The target is a DUF6438 domain-containing protein from Croceimicrobium, represented by this sequence: MKRLIPFSFLLLSLGACSPPTEMYNYISEDNESWSFDWESKGCMGTCAIYRARMDGNILRFRGMRNTQFQGDTLIANQKAFNDSLAMQLQQLKFMGLDSLYQVDESADGPQYVYRFQYRGKDGNFDKKVRSIQNEPKELVELRRWLNKQLQKKGLL

The starting design is a 63-residue minibinder: NEVIIRAQRDERGRMKARATPTNAGGRSVTIDVEGPLTERDLERLARALLRALDAEDARARRQ

Computed backbone of the complex, before any changes:
Amino acid sequence: MKRLIPFSFLLLSLGACSPPTEMYNYISEDNESWSFDWESKGCMGTCAIYRARMDGNILRFRGMRNTQFQGDTLIANQKAFNDSLAMQLQQLKFMGLDSLYQVDESADGPQYVYRFQYRGKDGNFDKKVRSIQNEPKELVELRRWLNKQLQKKGLL
Amino acid sequence: NEVIIRAQRDERGRMKARATPTNAGGRSVTIDVEGPLTERDLERLARALLRALDAEDARARRQ
Repeated sequence: MKRLIPFSFLLLSLGACSPPTEMYNYISEDNESWSFDWESKGCMGTCAIYRARMDGNILRFRGMRNTQFQGDTLIANQKAFNDSLAMQLQQLKFMGLDSLYQVDESADGPQYVYRFQYRGKDGNFDKKVRSIQNEPKELVELRRWLNKQLQKKGLL
Repeated sequence: NEVIIRAQRDERGRMKARATPTNAGGRSVTIDVEGPLTERDLERLARALLRALDAEDARARRQ
């Protein structure tokens, strides 16, 4: 009775999410045309709950629970961070990932949400990835790198 | 040059923010503000402080 996921909705959305090839070529060259959001929804234990966003070389962070700083932080002039993030998103082929990584509807554990948005001369694109379980290794590596950057800044 | 703004809202919804502009030499100052501030106000403050730091660097380089 419970835990039924309308599987047909997920299958229908796959065709509409084909990544445009040329967007990867512009990610690192125009920091004002795209943004990346990442969010930790927490877990049953002591996982951090936070939202972060890189947009136009500005890092925004909202720490909610189990973070070094709880509240809103804005850090400007983050070109080096933004350039590294852009490169990793290109190498990961983020636009080609699944929209959801979950093996089993009874899975319990940390949930992460990632969102890439692009608004440029070649069009608009919006890709969201929810990760609960069994995510690609490269996405885990990106999350670890992001966590390290936030920790260095006294946020996470 | 870097500008960090840390903000928290109190129980009345008023924002308390601390801005810390830091130049390339590691010198920084602390600016505290309070009031009915939005995230956009904080972004404007950060950009203004970054411009001031850039102008200071340009002046020092001419000397």

The site centres on a target strand running from G71 to A76. The binder's first strand pairs with it, V3, I5 and A7 forming backbone hydrogen bonds to target A76, L74 and D72, respectively. Alongside, the binder's first helix meets target I58, R60 and R62. All structures, and all gains, losses and neutral effects, are computational estimates rather than measurements. Each variant is built on, and compared with, the best design so far, called the working design.

The first replacement, I5->L, alters a strand residue whose backbone pairs with target L74. Predicted binding falls sharply, and the variant has no reliable pose. Leucine is the same size as isoleucine, so the loss may reflect the value of β-branching, which favors strands.

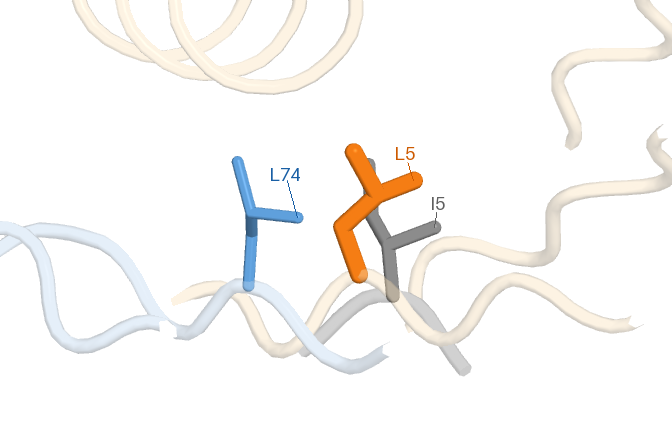
I5->L is shown beside target L74, with the old side chain in gray, the new one in orange and the target's residues in blue. Only one of the repeated predictions is pictured each time, with dashes for its possible hydrogen bonds; the text counts only contacts that most of the models share.

V3->Y changes the backbone partner of target A76. Scoring suggests much poorer binding, with no dependable placement on the target. A bulky ring may be hard to accommodate where valine sits.

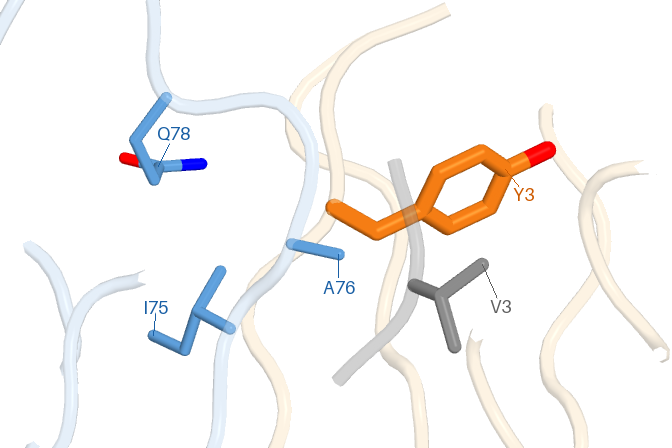
V3->Y is laid onto the earlier pose near target I75, A76 and Q78.

A7->I enlarges the residue paired with target D72. By the model's reckoning, this variant is a far weaker binder than the working design. Its contacts are uncertain, but a larger side chain could crowd the paired strands.

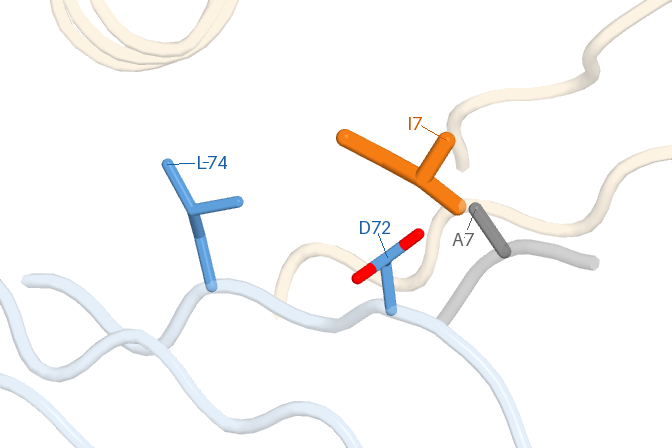
A7->I appears with target D72 and L74.

In the helix, E43->R reverses the charge of a residue that rests against target I58 and forms a salt bridge with R60. Predicted affinity is diminished, and the pose is unresolved. An attraction to target R60 has probably become a repulsion.

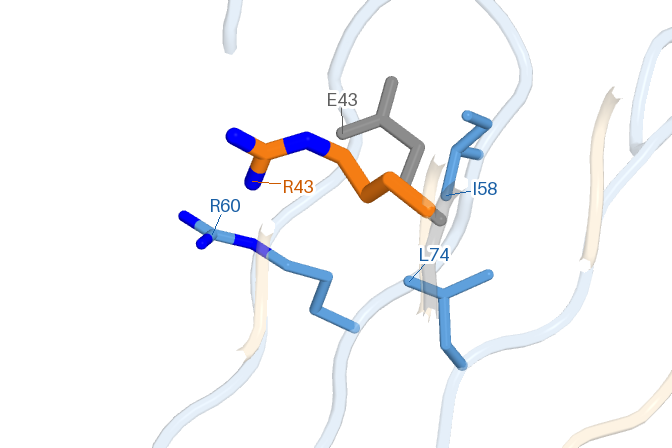
E43->R is shown with target I58, R60 and L74.

E39->K reverses another helix charge, one that pairs with target R62 but also lies near the acidic D72. The computed outcome is strongly negative for binding. No trustworthy complex emerges, perhaps because lysine brings a positive charge close to target R62.

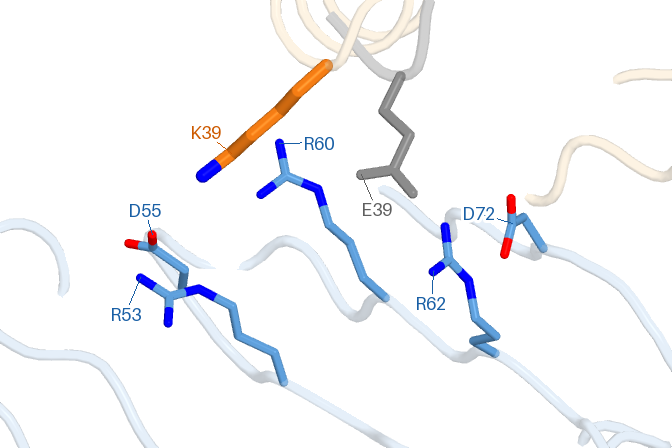
E39->K is overlaid on the earlier pose among target R53, D55, R60, R62 and D72.

R6->D/E39->D/E43->D shortens both salt-bridging glutamates and replaces binder R6, which lies against target F69 and T73 and hydrogen-bonds to the K153 backbone. Modelled binding is down steeply, and the binder cannot be placed with confidence. Lost packing or shorter reach could contribute, but the effects cannot be separated.

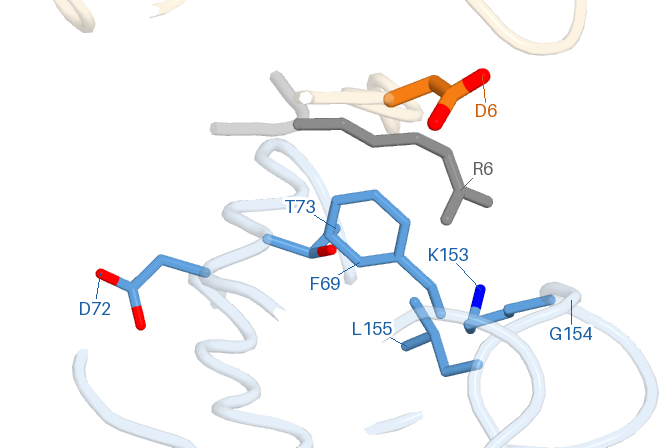
R6->D is laid onto the earlier pose near target F69, T73 and K153.

R6->H/A7->S/T20->I changes the arginine against target F69 and T73, the alanine paired with D72, and a second-strand threonine without steady target contact. Scoring suggests much poorer binding. With no credible pose, this variant alone cannot show which replacement is responsible.

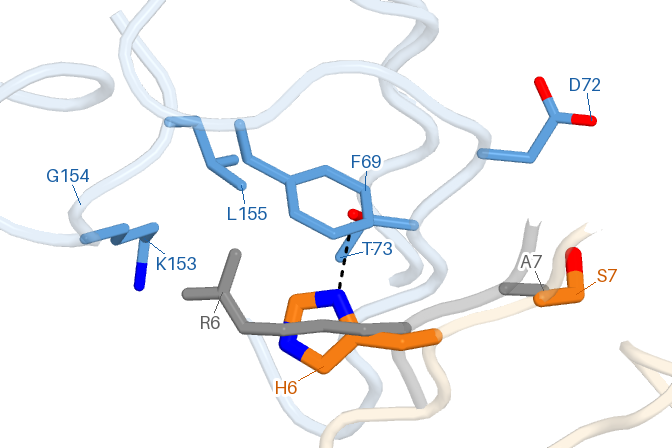
R6->H and A7->S appear near target F69, D72, T73 and K153.

R6->A trims the side chain that reaches target F69, T73 and K153 to a methyl group. The model rates the variant a far weaker binder and leaves its position unsettled. Alanine presumably offers too little, lacking both an extended surface and a side-chain hydrogen bond.

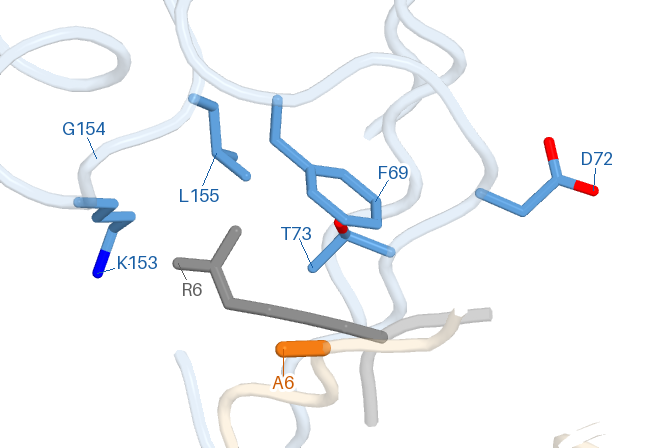
R6->A is superimposed on the earlier pose beside target F69, T73 and K153.

R6->H alone exchanges that arginine, with the same contacts, for an imidazole ring. Predicted affinity improves greatly, and this variant becomes the working design. H6 keeps the packing against target F69 and T73 and hydrogen-bonds to T73 instead of the K153 backbone. A compact polar ring seems well suited to neighbouring aromatic and hydroxyl groups. The earlier loss with histidine therefore points to A7->S, T20->I or their combination.

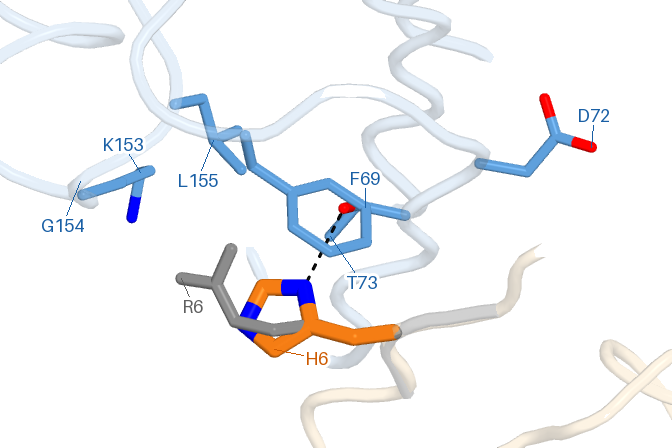
R6->H is shown with target F69, T73 and K153.

P36->F replaces a loop proline that has no steady contact with the target. The computed effect on binding is strongly negative, with no reliable pose. Contacts do not explain this, though proline may help shape the loop before the helix.

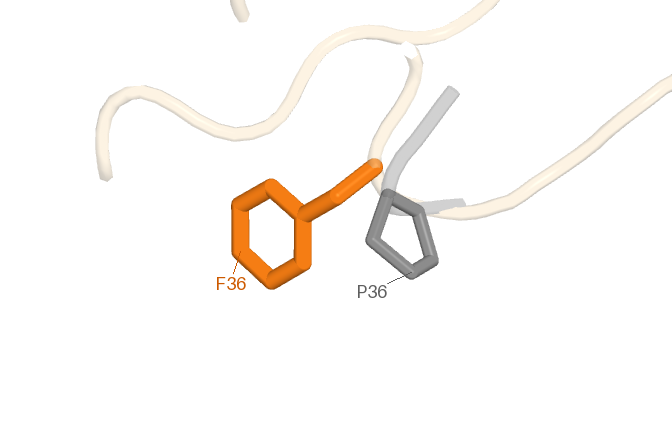
P36->F is shown with no target residue close enough to draw.

I5->F puts an aromatic ring on the backbone partner of target L74. Predicted binding drops sharply, and the arrangement of the complex is uncertain. Like leucine, phenylalanine is hydrophobic but not β-branched, which again suggests that shape matters here.

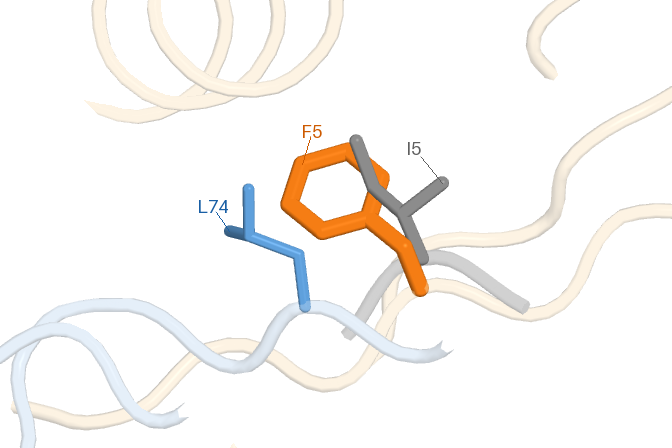
I5->F is laid onto the earlier pose beside target L74.

N1->Y/V3->M/E39->R alters residues that make backbone hydrogen bonds with target N77 and A76, together with the salt-bridge partner of R62. Scoring suggests much poorer binding and yields no dependable pose. Arginine may repel target R62, as proposed for lysine, but its share of the loss is unknown.

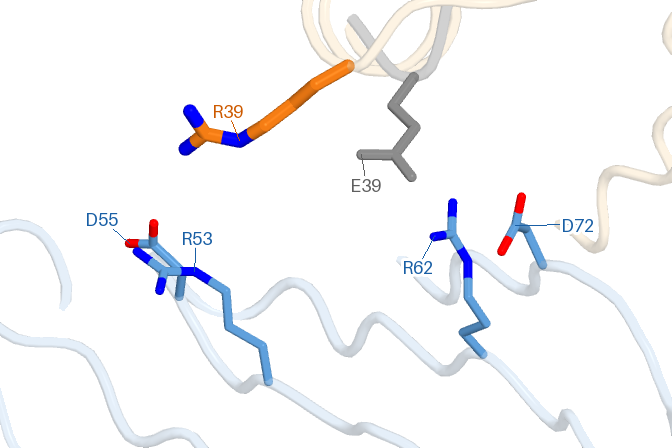
E39->R is overlaid on the earlier pose near target R53, D55, R62 and D72.

V29->T introduces a hydroxyl at a loop position lacking steady target contact. By the model's reckoning, the variant binds about as well as the working design, which stays unchanged. Threonine likewise makes no steady contact, and its similar shape probably disturbs little.

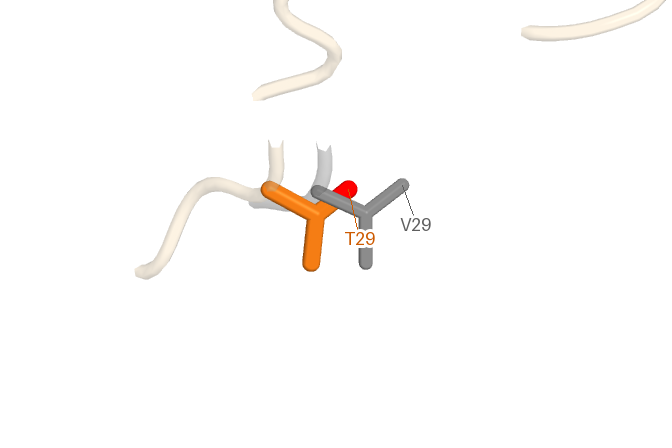
V29->T appears with no target residue within drawing range.

H6->L removes the ring that lies against target F69 and T73 and hydrogen-bonds to the latter. Predicted affinity is greatly diminished, and no clear pose remains. Hydrophobic bulk appears insufficient here, whereas histidine and arginine both offer a flat group capable of hydrogen bonding.

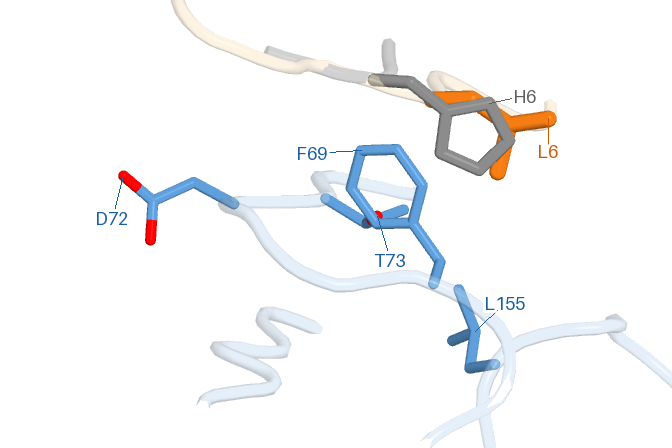
H6->L is superimposed on the earlier pose near target F69, D72, T73 and L155.

E39->M removes the charge that pairs with target R62 and sits near D72. The computed outcome is positive for binding, and M39 joins H6 in the working design. Methionine packs against target D72, while binder R47 gains contact with target I58. Relief of repulsion and added packing apparently outweigh the lost salt bridge. Unlike lysine or arginine, a neutral side chain would conflict with neither target charge.

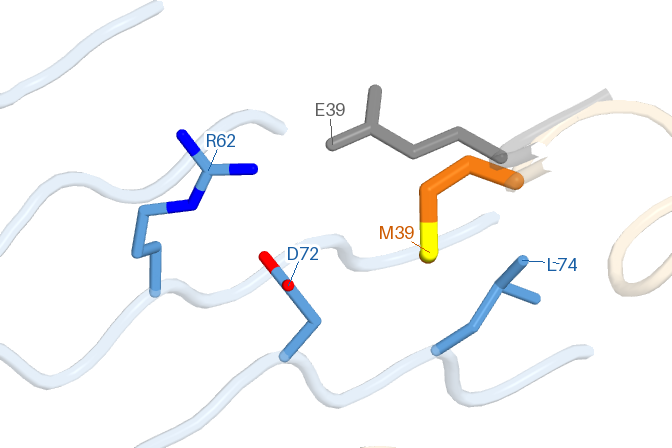
E39->M is shown with target R62, D72 and L74.

L42->F enlarges a helix residue that only grazes target L74. Modelled binding falls far below that of the working design, without a trustworthy pose. The ring may crowd the interface or disturb the binder's own core.

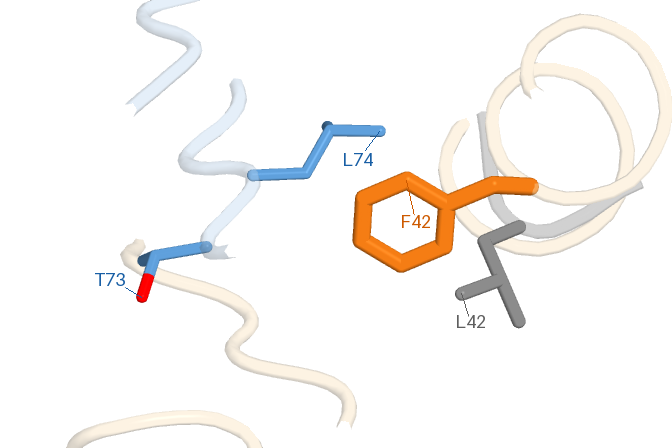
L42->F is laid onto the earlier pose beside target T73 and L74.

N1->M/I4->T/V29->T changes the terminal residue that makes a backbone hydrogen bond to target N77, a strand residue lying against I75, and the loop valine without steady contact. Predicted affinity improves, and all three replacements are kept. M1 retains the backbone bond, T4 still meets target I75, and T29 stays out of steady contact. Binder E2 and R47 lose their packing against target I75 and I58, respectively. These contacts do not explain the gain. V29->T was roughly neutral on an earlier background, which hints at the other two replacements, but neither is isolated.

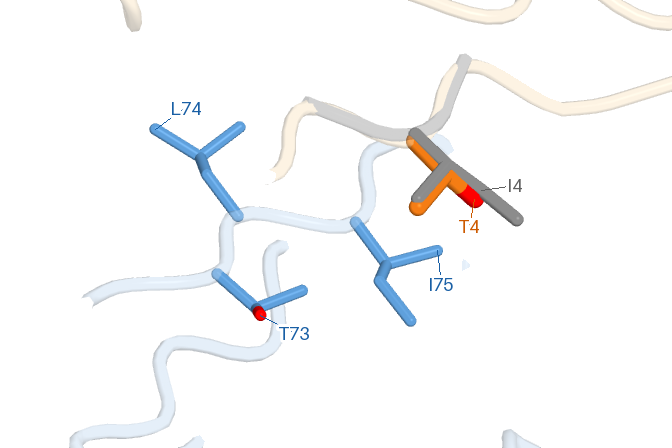
I4->T appears with target T73, L74 and I75.

The best design overall carries N1->M/I4->T/R6->H/V29->T/E39->M and is predicted to bind far better than the starting design, through a confidently modelled interface. Its sequence is: MEVTIHAQRDERGRMKARATPTNAGGRSTTIDVEGPLTMRDLERLARALLRALDAEDARARRQ

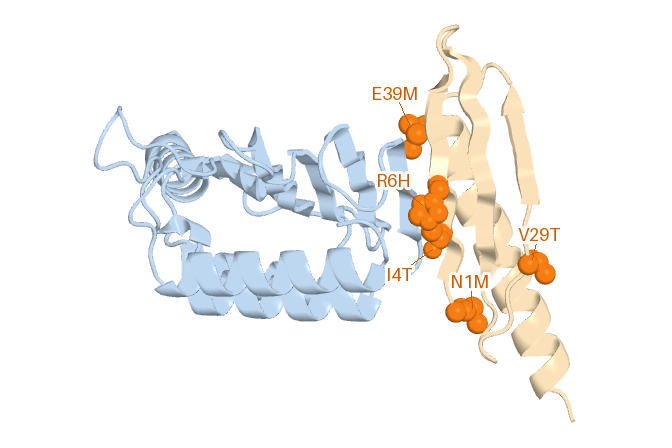
The final complex is shown with the target in pale blue, the binder in pale orange and side chains that differ from the start as orange spheres.

Taken together, the predictions favor a binder strand whose positions 3, 5 and 7 pair with the backbone of target A76, L74 and D72. Valine, isoleucine and alanine are preferred there over every alternative tried, so side-chain shape seems to matter even where the backbone makes the bonds. Position 6 favors histidine, which both packs against target F69 and T73 and hydrogen-bonds to T73, while position 4 accepts β-branched isoleucine or threonine against I75. At the ends, binder M1, E2 and Q8 hydrogen-bond to target N77, Q78 and Q70.

On the helix, the predictions favor neutral, flexible methionine at position 39, against target D72 and L74, and glutamate at 43, which pairs with R60 and lies against I58 and L74. They disfavor positive charge at either position, alanine or leucine at position 6, and aromatic replacements at binder V3, I5, P36 or L42.